Scientist: The target is the flagellar protein FliJ from Salinibacter: MPGKKFRFSLQKVLELRQHETEKARQALADAERALEQKEDALEQAEGHLAECRRRVDEARRQDPARIQQADAFRQEARQTVEETRNAVEACRERVEQARAELRERRRAEEALEELRSQERDQHDREQKKASEAFFDEQATLRHDRTDEALSLL

The starting design is a 93-residue minibinder: GIEEDFNRYARSVRATTDALAPLARSAEAKPLVDILRVLVEAFGENFQMIKNEDTDGDGGEADKLRRLQDLFASFIRYSTLLLAKLRAAIAAQ

The predicted pose of the binder on its target:
Amino acid sequence: MPGKKFRFSLQKVLELRQHETEKARQALADAERALEQKEDALEQAEGHLAECRRRVDEARRQDPARIQQADAFRQEARQTVEETRNAVEACRERVEQARAELRERRRAEEALEELRSQERDQHDREQKKASEAFFDEQATLRHDRTDEALSLL
Amino acid sequence: GIEEDFNRYARSVRATTDALAPLARSAEAKPLVDILRVLVEAFGENFQMIKNEDTDGDGGEADKLRRLQDLFASFIRYSTLLLAKLRAAIAAQ
Repeated sequence: MPGKKFRFSLQKVLELRQHETEKARQALADAERALEQKEDALEQAEGHLAECRRRVDEARRQDPARIQQADAFRQEARQTVEETRNAVEACRERVEQARAELRERRRAEEALEELRSQERDQHDREQKKASEAFFDEQATLRHDRTDEALSLL
Repeated sequence: GIEEDFNRYARSVRATTDALAPLARSAEAKPLVDILRVLVEAFGENFQMIKNEDTDGDGGEADKLRRLQDLFASFIRYSTLLLAKLRAAIAAQ
């Protein structure tokens, strides 16, 4: 009666949900890292395109024989920027998917934690009632022994 | 058997929760709908985990049945409590 240990009926399921949340957190971190890498690659590609544009302008002013080659490099750099922009957007979509998954896993975990809190509160109330009944019985027995001892005088 | 009875009860809790969900508009009532839905899924999952455990002999099967019965009783107890809380929260709106 008194001292019965609390045991959550869905503990194994809660532990599984906690594991799923941690996996979703790691997946989000990985997606964020991949996005950062692609954003860095985009910045480098944009810088390279800017350099190629300057070389076309320079060729127009100073070396007309190289205009066609410089423009070909500029067109290739522009294509690389466009491809990298598309990759950045794909990574952003992956980050949003990972965030949504983490939110769902946390929501499920939090609901089970709330249920555990309610189950523990109910358990503690039952233990308190049982403990009070036990102590009331002990106090009655102790009082009866005192009365019995006095009656022998 | 016990699996059919459990699944029938789970469907009833789910249907009742879904019927109450449009009425749950307050900050008190809305989380209770979410908790009930997670509860149904969690108990169903735990039922399947116990059912699918490898057992050794008839003693293992008898223990599995007892644990499924205890789980079902817990499910009834907590779903009944949470549905009562949800109905009270809706009525207080």

Where do they meet?

Colleague: Mostly along the binder's second helix. Its Ile35, Val38 and Leu39 lie against the target helix spanning Ala111 to Leu115, while its Phe43, Glu45, Asn46 and Met49 meet the target's Ser9 to Arg17. Tyr78, in the binder's third helix, reaches target Glu119. All structures and outcomes here are predictions, with no measured affinities behind them.

Scientist: Binder Leu82, in the third helix, grazes target Leu115 and Gln118. Would a Leu82 to Gly mutant outcompete the start?

Colleague: Plausibly not; the predictions look evenly matched. Glycine makes no lasting contact, and binder Glu41 gains a salt bridge to target Arg17. The leucine seems to contribute little.

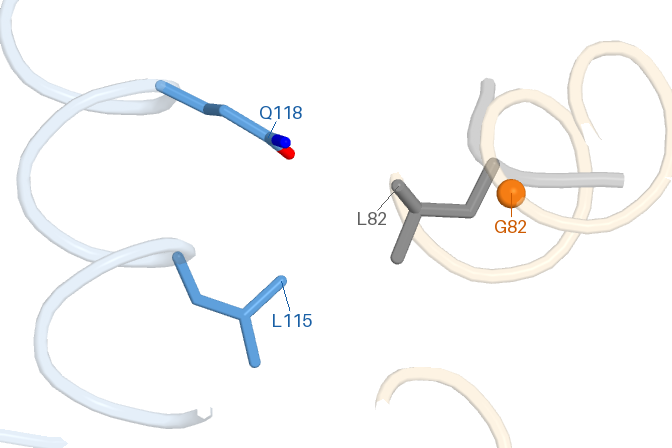
Leu82 to Gly beside target Leu115 and Gln118, with the old side chain gray, the new orange and target residues blue. In every panel, a dashed line is a polar contact in that particular model; the text goes by what most predictions agree on, which may be fewer bonds.

Scientist: In the second helix, Ala42 brushes target Leu10, Val13 and Leu112, and Phe43 rests on Leu10. Verdict on Ala42 to Ile with Phe43 to Met?

Colleague: Detrimental, by prediction. No reliable bound arrangement emerges. Isoleucine may crowd the interface, but either edit could be responsible.

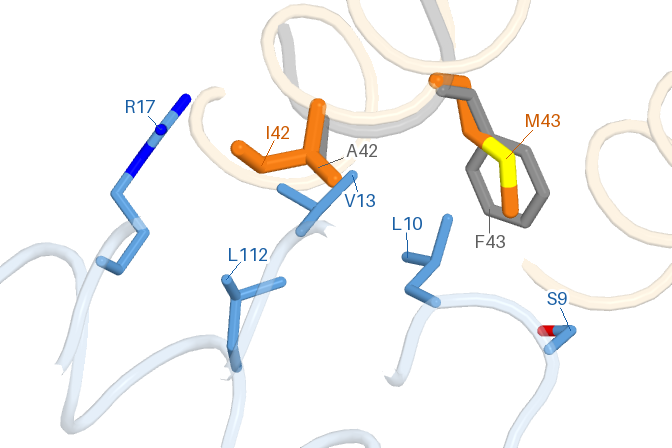
Ala42 to Ile and Phe43 to Met, overlaid on the earlier pose, with target Ser9, Leu10, Val13, Arg17 and Leu112.

Scientist: Lys85, in the third helix, just reaches target Gln118. Does a Lys85 to Arg mutant bind less well than the start?

Colleague: No, it is expected to bind about as well. Arginine hydrogen-bonds to Gln118 but approaches target Arg125, so repulsion may cancel the gain.

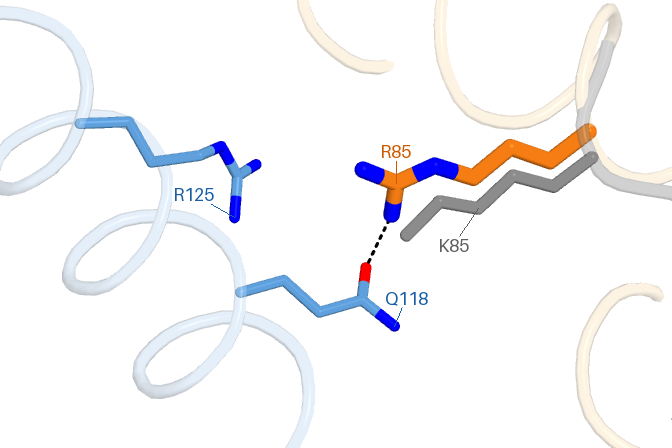
Lys85 to Arg with target Gln118 and Arg125.

Scientist: On the same helix, Ser74 skims target Ser9. Would Ser74 to Asn beat the start?

Colleague: Probably not; they are modelled as level. Asparagine also only skims Ser9, and a new salt bridge from binder Arg77 to target Glu126 brings no evident advantage.

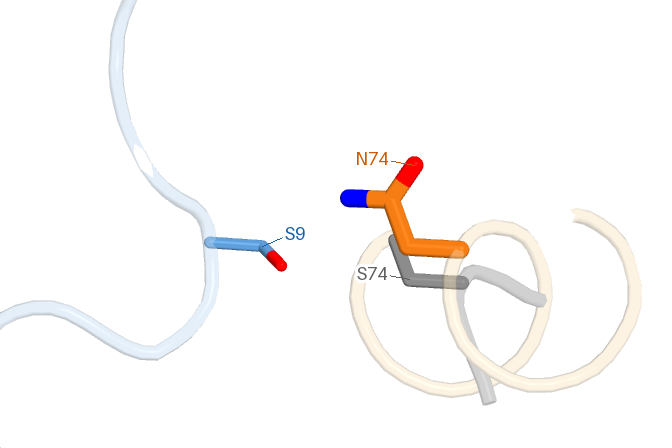
Ser74 to Asn with target Ser9.

Scientist: Binder Glu45 forms a salt bridge with target Arg17. Verdict on Glu45 to Phe?

Colleague: Predicted to be detrimental. The mutant's placement is uncertain, plausibly because an uncharged ring cannot replace the carboxylate that pairs with arginine.

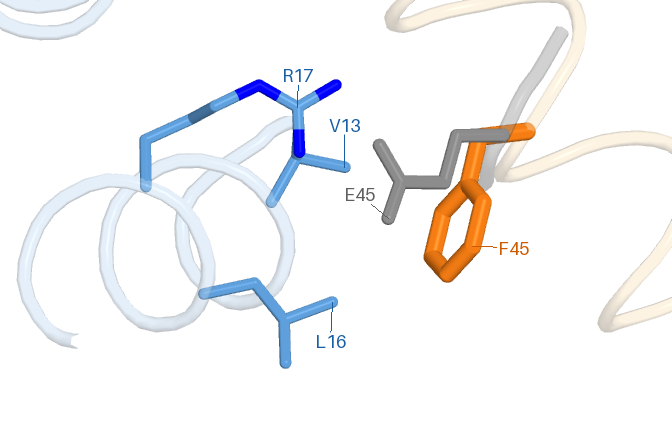
Glu45 to Phe with target Val13, Leu16 and Arg17.

Scientist: Back to binder Phe43, against target Leu10. Does Phe43 to Ile weaken binding relative to the start?

Colleague: No, predicted binding improves, making this the best design so far. Isoleucine keeps the Leu10 contact and the binder shifts, its Arg77 forming a salt bridge with target Glu119 and its Tyr78 a hydrogen bond with target Ser9. The smaller hydrophobic side chain may let the helices settle better.

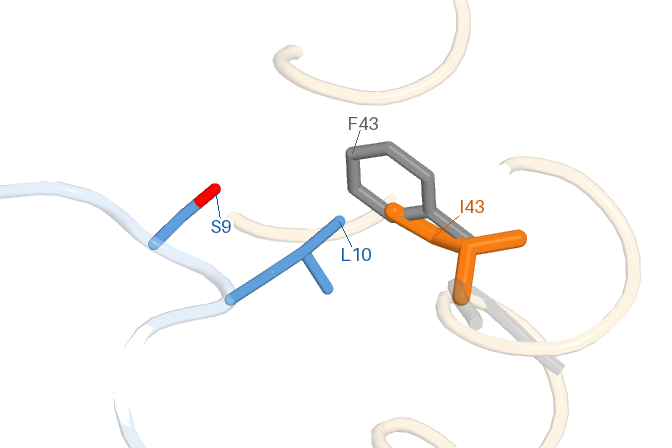
Phe43 to Ile with target Ser9 and Leu10.

Scientist: With Ile43 carried forward, binder Ala42 nestles against target Leu10 and Leu112. Would Ala42 to Leu outcompete that design?

Colleague: No, it is predicted to lose by a wide margin. It has no convincing pose, suggesting that leucine overfills the space alanine occupies.

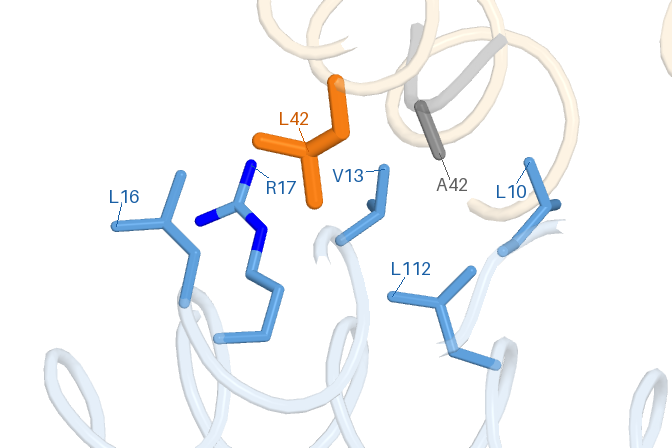
Ala42 to Leu with target Leu10, Val13, Leu16, Arg17 and Leu112.

Scientist: Binder Ile35 lies against target Ala111 and Glu114, while Leu39 now grazes target Leu10 and Leu115. Verdict on Ile35 to Met with Leu39 to Phe?

Colleague: Detrimental in the predictions. Methionine keeps the same partners and phenylalanine presses on both leucines. Binder Asp34 gains a salt bridge to target Arg107, but the binder's Arg77 salt bridge and Tyr78 hydrogen bond disappear. Repacking may disturb the third helix's fit, though neither edit is isolated.

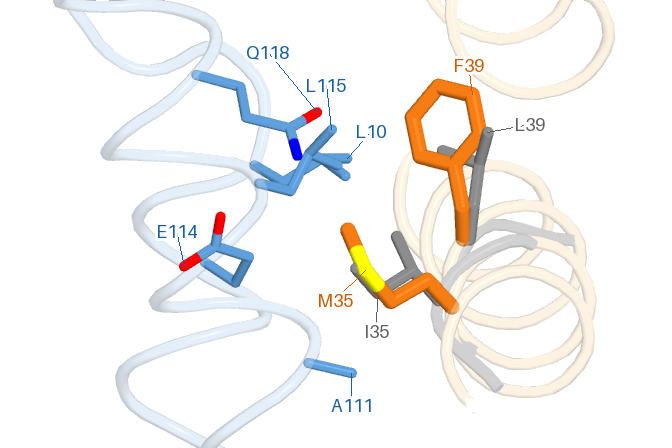
Ile35 to Met and Leu39 to Phe with target Leu10, Ala111, Glu114 and Leu115.

Scientist: Binder Met49 leans on target Lys12. Does a Met49 to Val mutant bind less well than the best design so far?

Colleague: Yes, far less well, as computed. No dependable pose remains. Short, branched valine probably cannot reach lysine's hydrocarbon stem, and it also suits helices less.

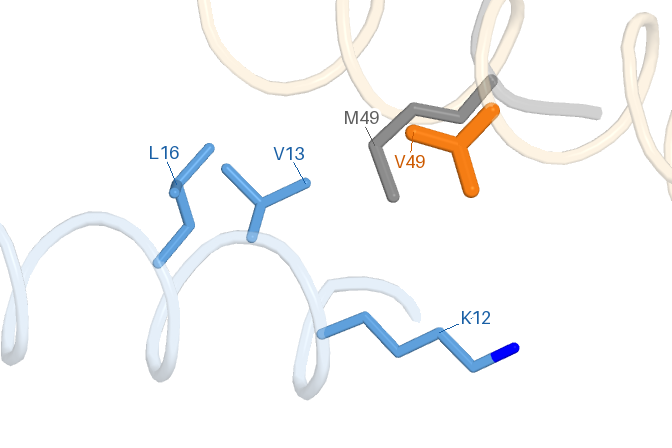
Met49 to Val with target Lys12, Val13 and Leu16.

Scientist: Binder Asn46 hydrogen-bonds to the target's Ser9 backbone and touches its Leu10 and Val13. Would Asn46 to Phe win out?

Colleague: No, it is expected to lose. The ring lies against target Lys12 and Val13. Binder Tyr78 gains a hydrogen bond to target Glu119, while binder Arg67 nears the like-charged Lys12. Losing the backbone bond may be part of the cost.

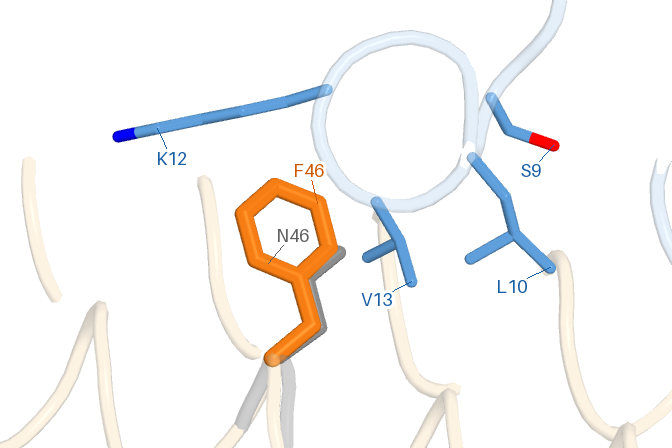
Asn46 to Phe, the old binder overlaid on the new pose, with target Ser9, Leu10, Lys12 and Val13.

Scientist: Binder Tyr78 hydrogen-bonds to target Ser9 and contacts target Leu115 and Glu119. Verdict on Tyr78 to Leu?

Colleague: Beneficial, by prediction, so Leu78 joins Ile43 in the best design so far. Leucine keeps only the Glu119 contact. Binder Ile35 trades target Ala111 for Leu115, and binder Lys85 hydrogen-bonds to target Gln118, while Arg77 loses its salt bridge and Val38 its contact with target Ala108. These mixed changes don't clearly explain the gain.

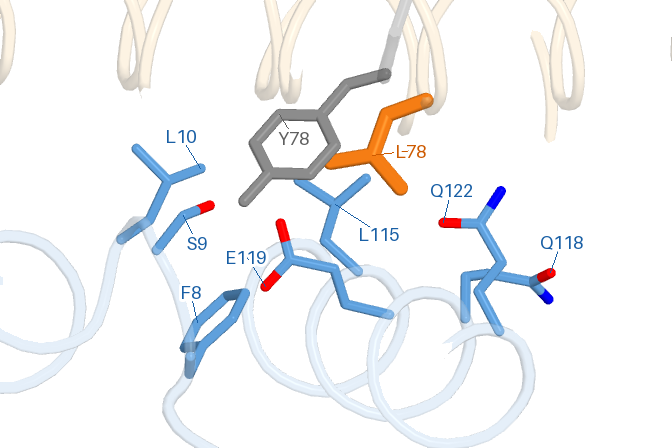
Tyr78 to Leu with target Ser9, Leu10, Leu115, Gln118 and Glu119.

Scientist: Binder Ala42 still sits against target Leu10. Does Ala42 to Phe weaken binding?

Colleague: Yes, predicted binding is far weaker. The binder cannot be placed reliably, which again suggests too little room for a large side chain.

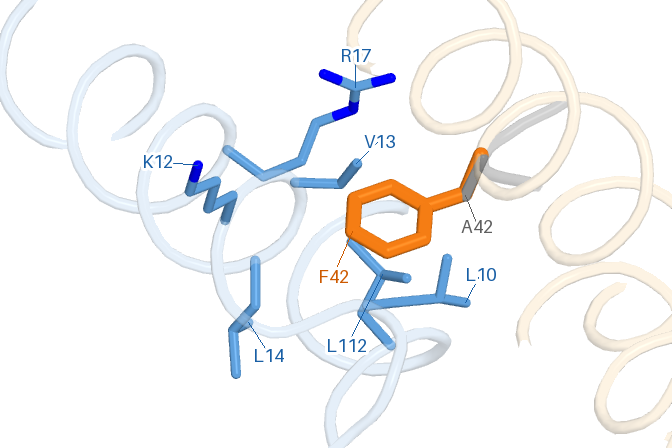
Ala42 to Phe, overlaid on the earlier pose, with target Leu10, Val13, Arg17 and Leu112.

Scientist: Binder Asn46 holds the target's Ser9 backbone, and Lys85 bonds to target Gln118. Would Asn46 to His with Lys85 to Asn outcompete the best design so far?

Colleague: No, the predictions have it losing. Histidine preserves the backbone bond and the packing, but Asn85 has no stable partner. Binder Ile35 and Ala42 add contacts with target Ala111 and Val13, respectively. The cost could be histidine's bulk or the lost Gln118 bond.

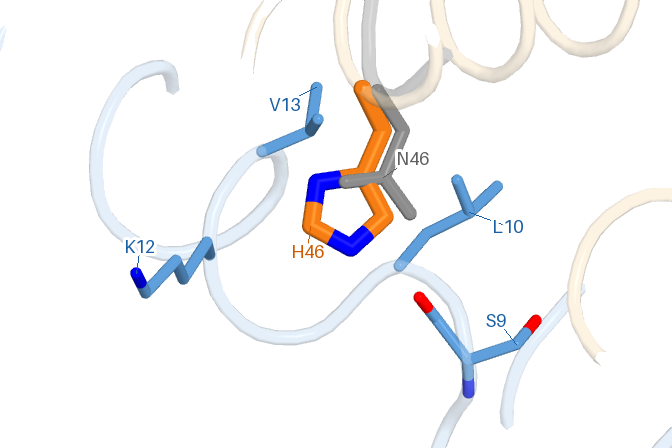
Asn46 to His with target Ser9, Leu10, Lys12 and Val13.

Scientist: Leu81, in the third helix, lightly touches target Gln118 and Gln122. Verdict on Leu81 to Thr?

Colleague: Neutral, as modelled. Threonine only brushes Gln118. Binder Ile35 and Leu82 gain packing against target Ala111 and Gln118, perhaps offsetting the loss of Lys85's hydrogen bond.

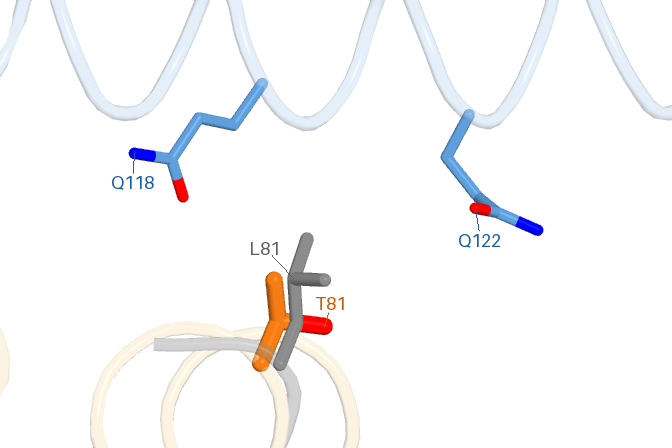
Leu81 to Thr with target Gln118 and Gln122.

Scientist: Binder Glu41 grazes target Arg17, the salt-bridge partner of Glu45. Does a mutant with Glu41 to Lys and Glu45 to Phe bind less well?

Colleague: Yes, much less well, by prediction. No trustworthy pose emerges. Removing two negative charges and adding a positive one beside arginine probably turns attraction into repulsion.

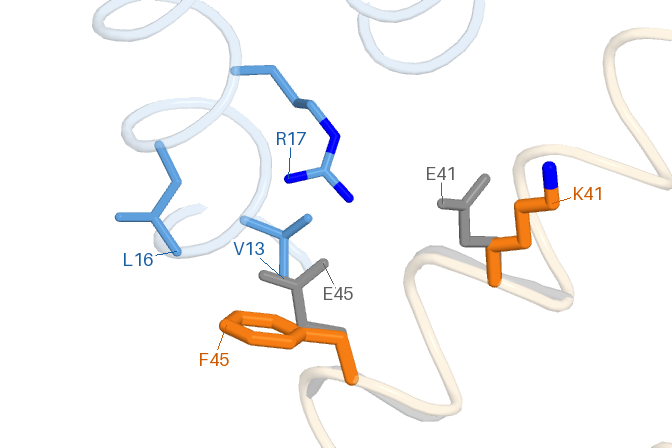
Glu41 to Lys and Glu45 to Phe, overlaid on the earlier pose, with target Val13, Leu16 and Arg17.

Scientist: In the third helix, Leu71 skims target Ser9 and Leu10, and Leu82 skims target Leu115. Would Leu71 to Asn with Leu82 to Asn outcompete the best design so far?

Colleague: Yes, it is predicted to, and both edits are kept. Asn71 just reaches Leu10, while Asn82 takes over from Lys85 in hydrogen-bonding to target Gln118. Binder Ser74 bonds to target Glu119, and binder Ile35 and Leu78 gain target Ala111 and Leu115. Better polar pairing may help, but neither edit alone can be credited.

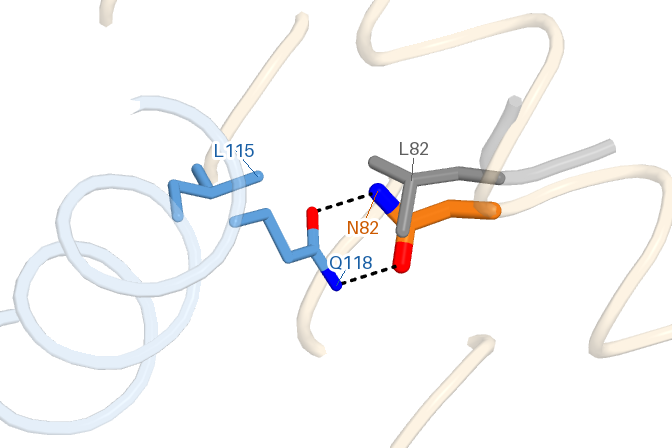
Leu82 to Asn with target Leu115 and Gln118.

Scientist: Binder Arg77 now only grazes target Gln122. Verdict on Arg77 to Thr?

Colleague: Neutral in the predictions, so arginine stays. Threonine makes no lasting contact and Ser74's hydrogen bond disappears, suggesting that neither interaction is essential.

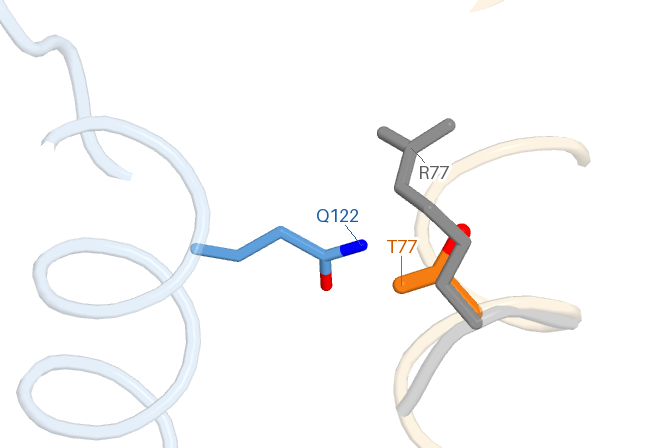
Arg77 to Thr with target Gln122.

Scientist: Val40, in the second helix, has no consistent target partner. Does Val40 to Ile weaken binding?

Colleague: No, computed binding is about the same, and valine stays. Isoleucine also has no partner, so its extra carbon probably matters little.

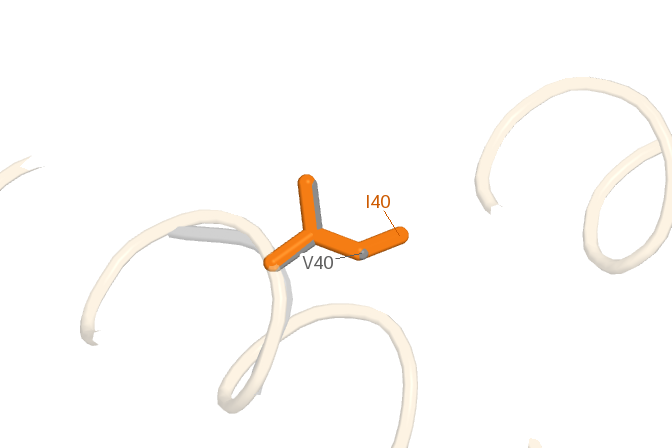
Val40 to Ile, with no target residue close enough to draw.

Scientist: Which design is best overall?

Colleague: The one carrying Phe43 to Ile, Leu71 to Asn, Tyr78 to Leu and Leu82 to Asn. It has a confidently modelled interface and is predicted to bind far better than the start: GIEEDFNRYARSVRATTDALAPLARSAEAKPLVDILRVLVEAIGENFQMIKNEDTDGDGGEADKLRRLQDNFASFIRLSTLNLAKLRAAIAAQ

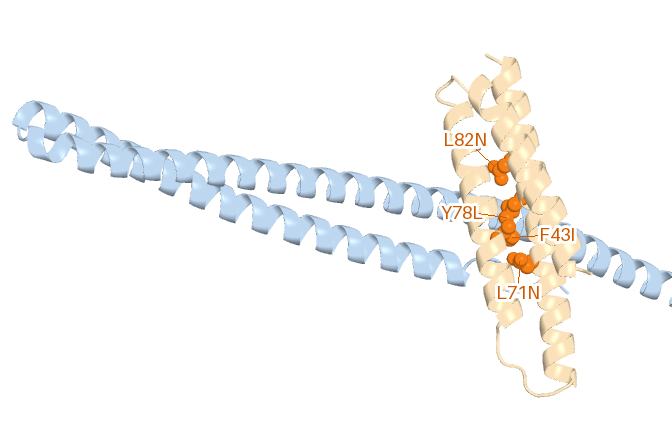
The final complex, with the target pale blue, the binder pale orange and side chains that differ from the start as orange spheres.

Scientist: So what does this target want from a binder?

Colleague: The predictions favor a closely fitted hydrophobic face on the second helix: Ile35, Val38 and Leu39 against the target's Ala108 to Leu115, a small alanine at 42, and isoleucine over phenylalanine at 43 against target Leu10. Alongside, they favor acidic Glu45 for target Arg17, compact, polar Asn46 for the target's Ser9 backbone, and long, flexible Met49 across target Lys12 and Leu16.

On the third helix, they favor Leu78 against target Leu115 and Glu119, and asparagines at 71 and 82 together, the latter bonding to target Gln118. Binder positions 40, 74, 77, 81 and 85 tolerate the single edits tried. The things to avoid are bulk at 42, valine at 49, phenylalanine at 45 or 46, Met35 combined with Phe39, and stripping away the negative charge facing target Arg17.